The target is apolipoprotein D from the mudskipper *Periophthalmus magnuspinnatus*, and the binder is a small designed protein of 63 residues.

Target sequence: MLLNLASNKTSATTPLIGVFSVCLLQYIGKWYEIQKLPTNFQKGECGTATYSPKSPGVIGVFNRELLKDGTINSIAGSAKVKNPEEPAKLEVSFNGTPPGPYWVLSTDYQGHSLVYGCQEFGVFRGELAWILSREPTLPDETLEELHSILNAAGVDASKMVPTNQDRNYCSPMEE

Starting binder sequence: MSNEERLEKFKKYVEEKGPDKDEIKFAKMMAQNKAYDSRNDPEEREFFEALIEFLEKKLKEMQ

Every structure and every outcome described here was computed, not measured, so laboratory experiments might show something different.

## Trial 1: A31L

The mutation A31L replaced a small alanine in the middle of the binder's helix 2 with a larger leucine. It was predicted to weaken binding by a large margin, and the parent sequence was kept. In the parent, A31 made only slight contact with the target's F124. With L31 in place, the model settled on no reliable arrangement of the two proteins, so there were no new contacts to read. The likeliest reason is size: leucine is bulkier than alanine, and this spot may have little room to spare.

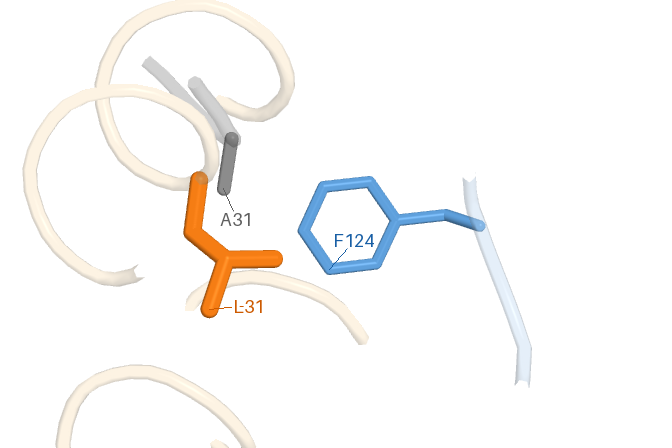
Close-up of A31L beside the target's F124, with the old side chain in gray, the new one in orange and the target in blue. Throughout, dashed lines are the polar contacts of just the one model drawn; only those that persist from model to model count as bonds in the text.

## Trial 2: N33H

Here N33, also on helix 2, became histidine. The variant was expected to be a much weaker binder, so N33 stayed. In the parent, the side chain of N33 rested against the target's T39 and formed a hydrogen bond with the backbone of N40. H33 still touched T39, but the hydrogen bond was gone, and the binder's neighboring Y36 lost its contact with the target's P38. Histidine is polar too, yet its ring has a different size and shape from asparagine's side chain, which may be why it did not replace that bond.

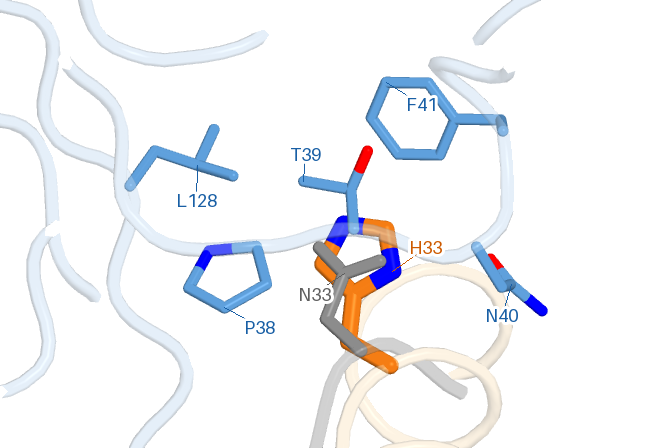
Close-up of N33H near the target's P38, T39, N40, F41 and L128.

## Trial 3: F10Y

F10 lies on helix 1, where it sat against the target's V123. The mutation F10Y added a hydroxyl group to its ring. The result was a poorer predicted binder than the parent sequence, which remained in place. The contacts do not explain this: Y10 kept V123 and added F121, while the binder's R6 gained a hydrogen bond to the backbone of V123. One possibility is that the polar hydroxyl was unwelcome beside such a greasy surface.

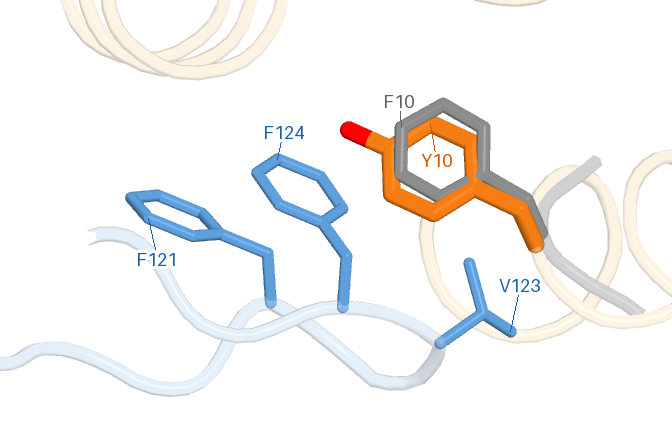
Close-up of F10Y near the target's F121, V123 and F124, with the old binder laid onto the new pose.

## Trial 4: A31F and K34R

Two helix 2 residues changed together: A31 became phenylalanine and K34 became arginine. Binding was predicted to weaken greatly, and neither mutation was carried forward. In the parent, A31 lightly met the target's F124, and K34 lay along the same phenylalanine. The model gave no dependable pose for the variant, so the fate of those contacts is unknown. A31F introduced far more bulk than K34R, which kept the positive charge, but the pair was tested only together and the blame cannot be divided.

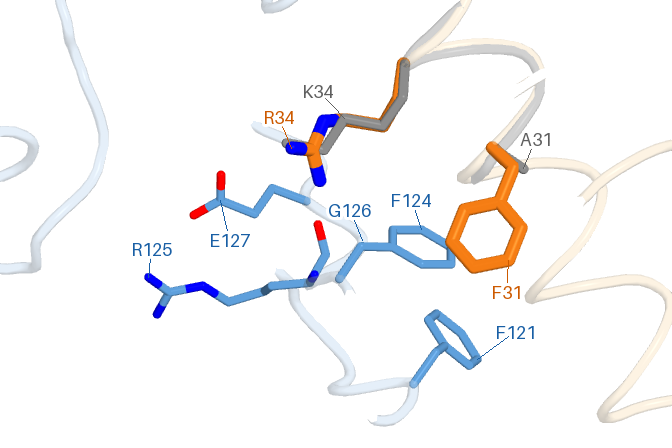
Close-up of A31F and K34R near the target's F121, F124, R125, G126 and E127, with the variant laid onto the parent's pose.

## Trial 5: Y36Q and D37K

This trial altered neighbors near the end of helix 2, turning Y36 into glutamine and D37 into lysine. The double mutant was expected to be a weaker binder, so both original residues stayed. Y36 had rested on the target's P38 and T39, and D37 had also met P38. Afterward Q36 made only slight contact with N40, and K37 only grazed P38. Glutamine has no aromatic ring to lay against a proline, which may have contributed, though the trial does not separate the two mutations.

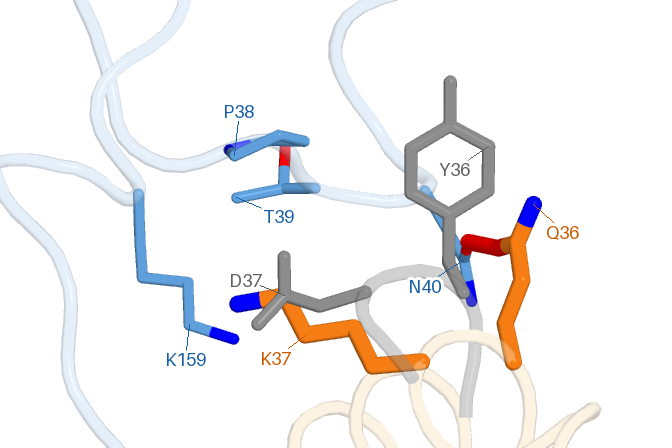
Close-up of Y36Q and D37K near the target's P38, T39, N40 and K159.

## Trial 6: K34M

K34 on helix 2 was replaced alone, by methionine. This was predicted to weaken binding, and K34 was retained. The new side chain still lay against the target's F124, just as lysine had. Elsewhere, the binder's D22 lost its contact with the target's P99. The contacts at position 34 therefore do not account for the result. Methionine is of similar length but uncharged, so the lost positive charge may have mattered.

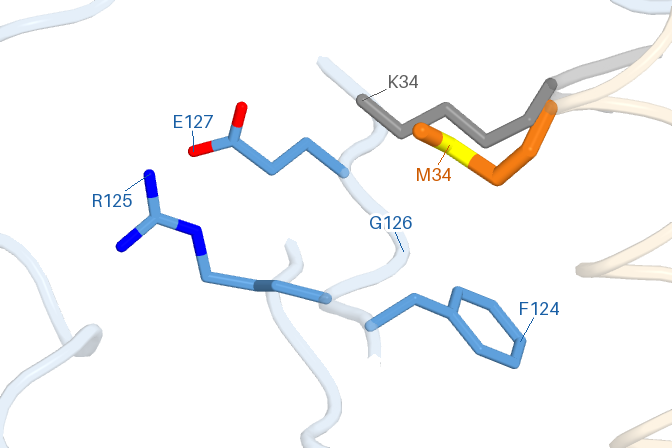
Close-up of K34M near the target's F124, R125, G126 and E127.

## Trial 7: N33F

Position 33 was tried again, this time with phenylalanine. N33F made a poorer predicted binder, and the asparagine remained. F33 touched the target's T39, N40 and F41, a broader set of neighbors than N33 had. Yet it could not keep the side-chain hydrogen bond to the backbone of N40, and the binder's Y36 again lost P38. A plausible reading is that the added greasy contact did not repay the loss of a polar group able to bond with the loop.

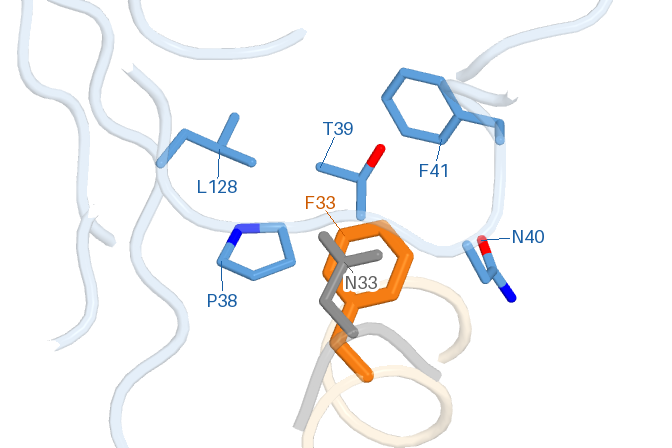
Close-up of N33F near the target's P38, T39, N40, F41 and L128.

## Trial 8: Y36L

In this trial Y36 became leucine, with no other change. The variant was expected to be a weaker binder than the parent sequence, which again stood. Y36 had covered the target's P38 and T39, whereas L36 made no lasting contact with the target. Other binder residues on helix 2 also lost ground: D22 left P99, K25 left P98 and F26 left P101. Leucine is hydrophobic but not aromatic, which suggests that greasiness alone was not enough here.

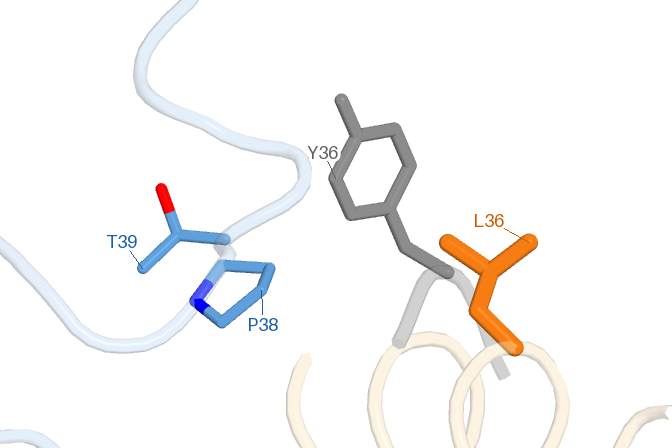
Close-up of Y36L near the target's P38 and T39.

## Trial 9: A27M and M29Y

Two more helix 2 residues were changed at once, A27 to methionine and M29 to tyrosine. Together they were predicted to weaken binding, and neither was kept. M27 touched the target's F121, as A27 had. Y29 moved away from F41, which M29 had contacted, and met L128 instead. Both new side chains are larger than the old ones and may have fitted less comfortably, but the trial cannot say which mutation did the harm.

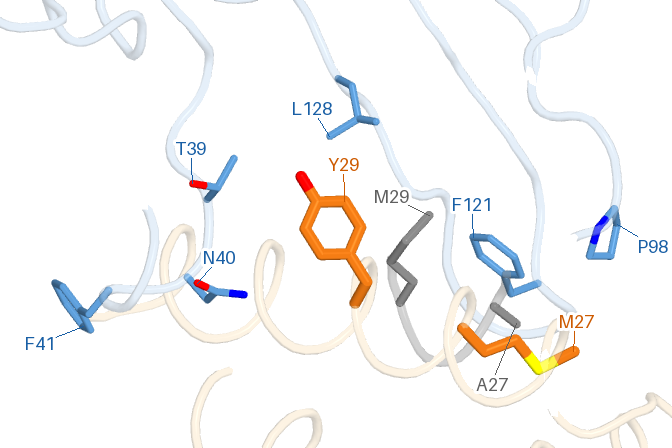
Close-up of A27M and M29Y near the target's T39, N40, F41, P98, F121 and L128.

## Trial 10: K9D and F10I

Two adjacent helix 1 residues changed, K9 to aspartate and F10 to isoleucine. The pair was predicted to strengthen binding, and both mutations passed into a new parent sequence. K9 had only brushed the target's V123, while D9 settled against it and formed a side-chain hydrogen bond to its backbone. I10 kept V123 and added F121 and F124. The binder's M1 also reached V123, and V14 and P19 reached F121.

There were losses too: Y13 gave up its hydrogen bond to the backbone of E120, and F26 and M30 left F121. A short polar residue beside a compact greasy one may suit this edge of the target, though neither mutation was tested alone.

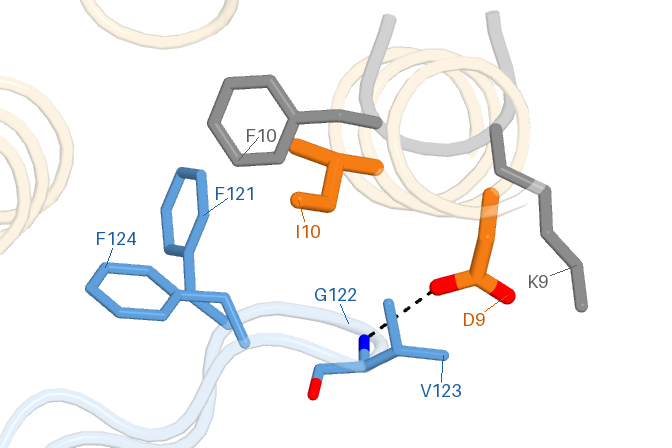
Close-up of K9D and F10I near the target's F121, G122, V123 and F124.

## Trial 11: Y13L and A31V

From the new parent, Y13 on helix 1 became leucine and A31 on helix 2 became valine. This was expected to be a far weaker binder, and the parent sequence was unchanged. Y13 had lain against the target's F121 and G122, and A31 now had a fuller contact with F124. No trustworthy pose emerged for the variant, so its contacts cannot be compared. Valine is larger than alanine, which would fit a tight spot at position 31, but the loss of tyrosine's ring could equally be responsible.

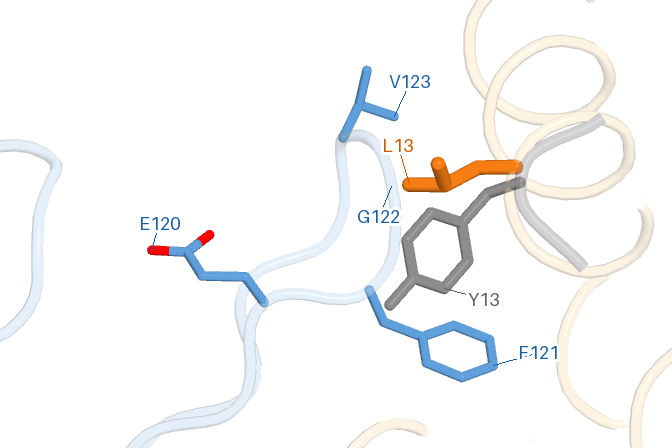
Close-up of Y13L near the target's E120, F121, G122 and V123, with the variant laid onto the parent's pose.

## Trial 12: I10M

The newly introduced I10 was exchanged for methionine. I10M was a poorer predicted binder, so isoleucine stayed. M10 held on to the target's F121 and F124 and gained G122, but lost V123. The disturbance spread along the binder: M1 no longer touched V123, and D9 lost both its contact with that residue and its hydrogen bond to the backbone there. Both side chains are hydrophobic, so the difference probably lies in shape, methionine being longer and unbranched.

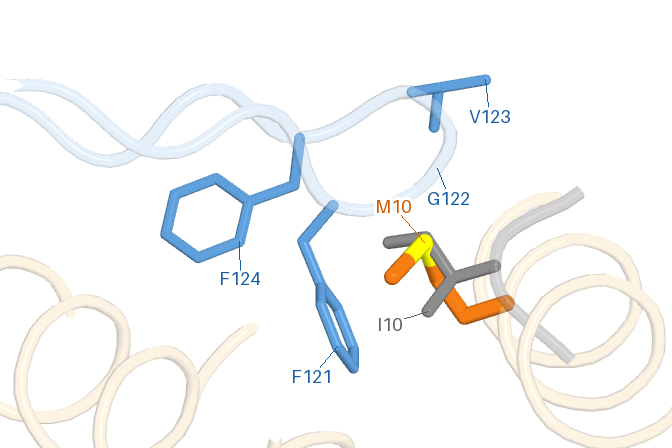
Close-up of I10M near the target's F121, G122, V123 and F124.

## Trial 13: R6K

R6, near the start of helix 1, became lysine. Predicted binding was essentially unchanged, and the parent sequence was kept. R6 had only skimmed the target's V123, while K6 made a firmer contact with it. Since both residues are long and positively charged, a near-neutral result is unsurprising.

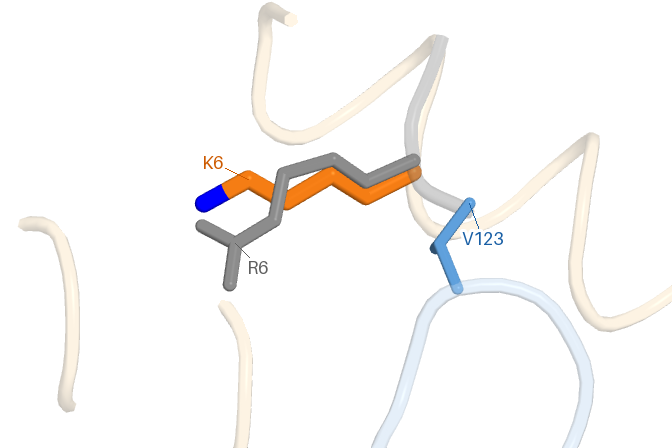
Close-up of R6K near the target's V123.

## Trial 14: Y13F and L51I

This trial paired Y13F on helix 1 with L51I on helix 3. Binding was predicted to weaken greatly, and both original residues were retained. F13 still met the target's F121 and G122, as Y13 had. L51, by contrast, had rested on F124, and I51 made no stable contact with the target. That lost hydrophobic contact is one candidate cause, but the removal of tyrosine's polar hydroxyl cannot be excluded.

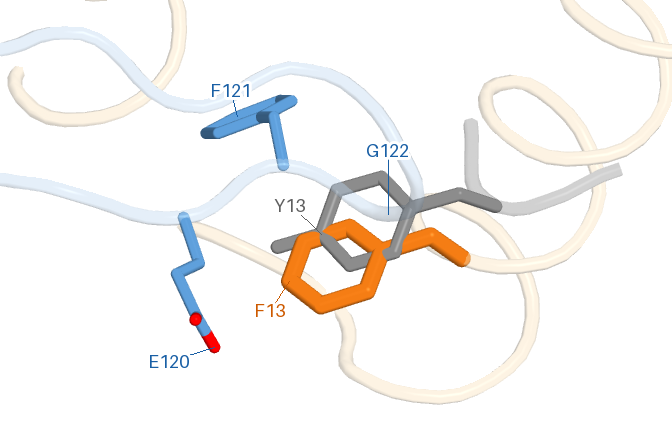
Close-up of Y13F near the target's E120, F121 and G122.

## Trial 15: Y36W

Position 36 was revisited, with tryptophan replacing tyrosine. The mutation was predicted to strengthen binding, and Y36W joined K9D and F10I in the parent sequence. In the preceding parent, Y36 had touched only the target's N40. W36 covered P38, T39 and N40, and the binder's N33 also came to rest against N40. Tryptophan's large aromatic surface probably suits this proline-containing loop.

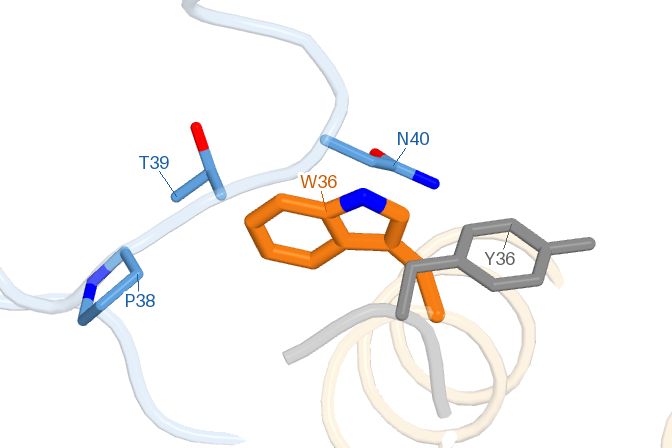
Close-up of Y36W near the target's P38, T39 and N40.

## Trial 16: M29F and D37Q

Two helix 2 residues changed, M29 to phenylalanine and D37 to glutamine. The double mutant was expected to be a weaker binder, and neither mutation was adopted. On paper the local contacts improved: F29 kept the target's P98 and added F41, while Q37 formed a side-chain hydrogen bond to the backbone of P38, where D37 had made no lasting contact. The binder's N33, however, lost its own hydrogen bond to that backbone. The contacts give no clear explanation, and the two mutations were not separated.

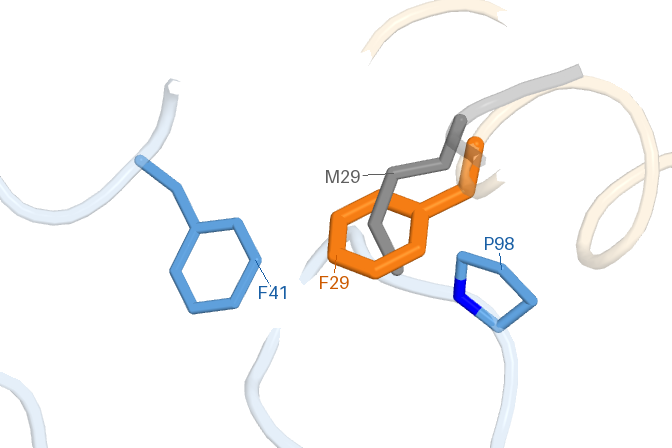
Close-up of M29F near the target's F41 and P98.

## Trial 17: F26Y

F26, on helix 2, gained a hydroxyl group by becoming tyrosine. It was predicted to bind about as well as the parent sequence, which was left as it was. Y26 kept the target's P98, G100, P101 and Q119 and added P99, while the binder's N33 lost its hydrogen bond to the backbone of P38. Both side chains are aromatic, which may be why the exchange made so little difference.

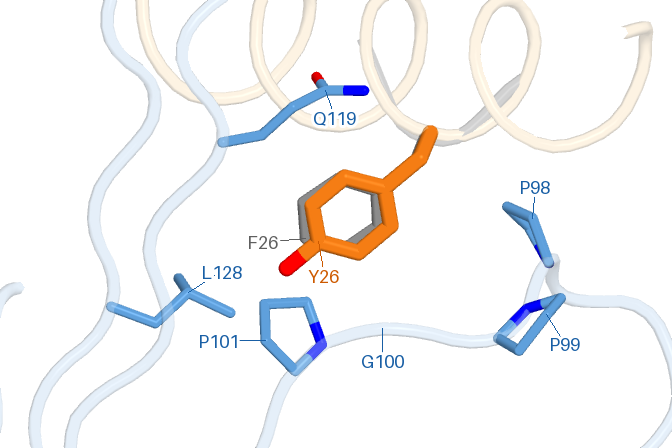
Close-up of F26Y near the target's P98, P99, G100, P101, Q119 and L128.

## The final design

The best design overall was the parent sequence reached with Y36W. It carries K9D, F10I and Y36W, and is predicted to bind far more strongly than the starting binder.

Final binder sequence: MSNEERLEDIKKYVEEKGPDKDEIKFAKMMAQNKAWDSRNDPEEREFFEALIEFLEKKLKEMQ

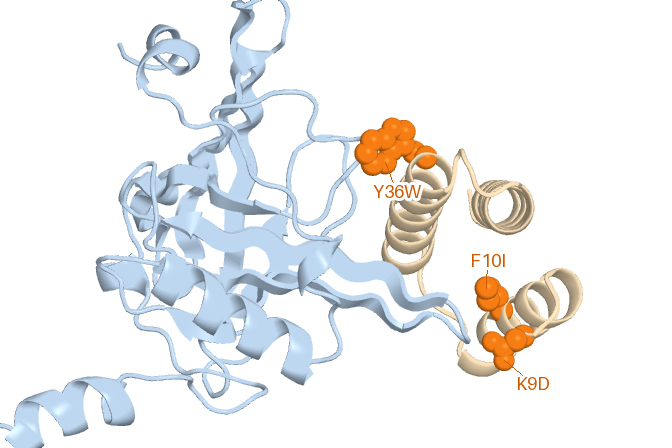
The whole final complex, with the target in pale blue, the binder in pale orange and the side chains that differ from the start shown as orange spheres.

## What this target wants from a binder

The predictions favor a binder that covers the target's greasy patch around F121, V123 and F124 while also gripping two loops, one at P38 to N40 and the other at P98 to P101.

Position 36 needs a broad aromatic side chain for the first loop. Tryptophan was favored over tyrosine, leucine did worse, and glutamine failed in company with another mutation. Position 33 needs asparagine, whose side chain can hydrogen-bond to the loop's backbone; neither histidine nor phenylalanine replaced it.

On helix 1, position 10 favors isoleucine. Being hydrophobic was not sufficient there, since methionine was predicted to be worse. Aspartate at position 9 looks helpful beside V123, but it arrived together with F10I, so its own share is unknown.

Position 31 should stay small. Leucine alone was predicted to be very harmful, and phenylalanine and valine fared no better in combinations. Lysine is preferred to methionine at position 34, although the contacts do not show why. Position 26 accepts either phenylalanine or tyrosine against the second loop, and position 6 accepts arginine or lysine.

Other lessons are less certain. Y13 and L51 are best left alone, as are A27, M29 and D37, because changes there were predicted to hurt, but always alongside another mutation. Above all, the predictions warn against adding bulk at position 31, giving up the hydrogen bond from N33, and assuming that more contacts at one residue mean a better binder.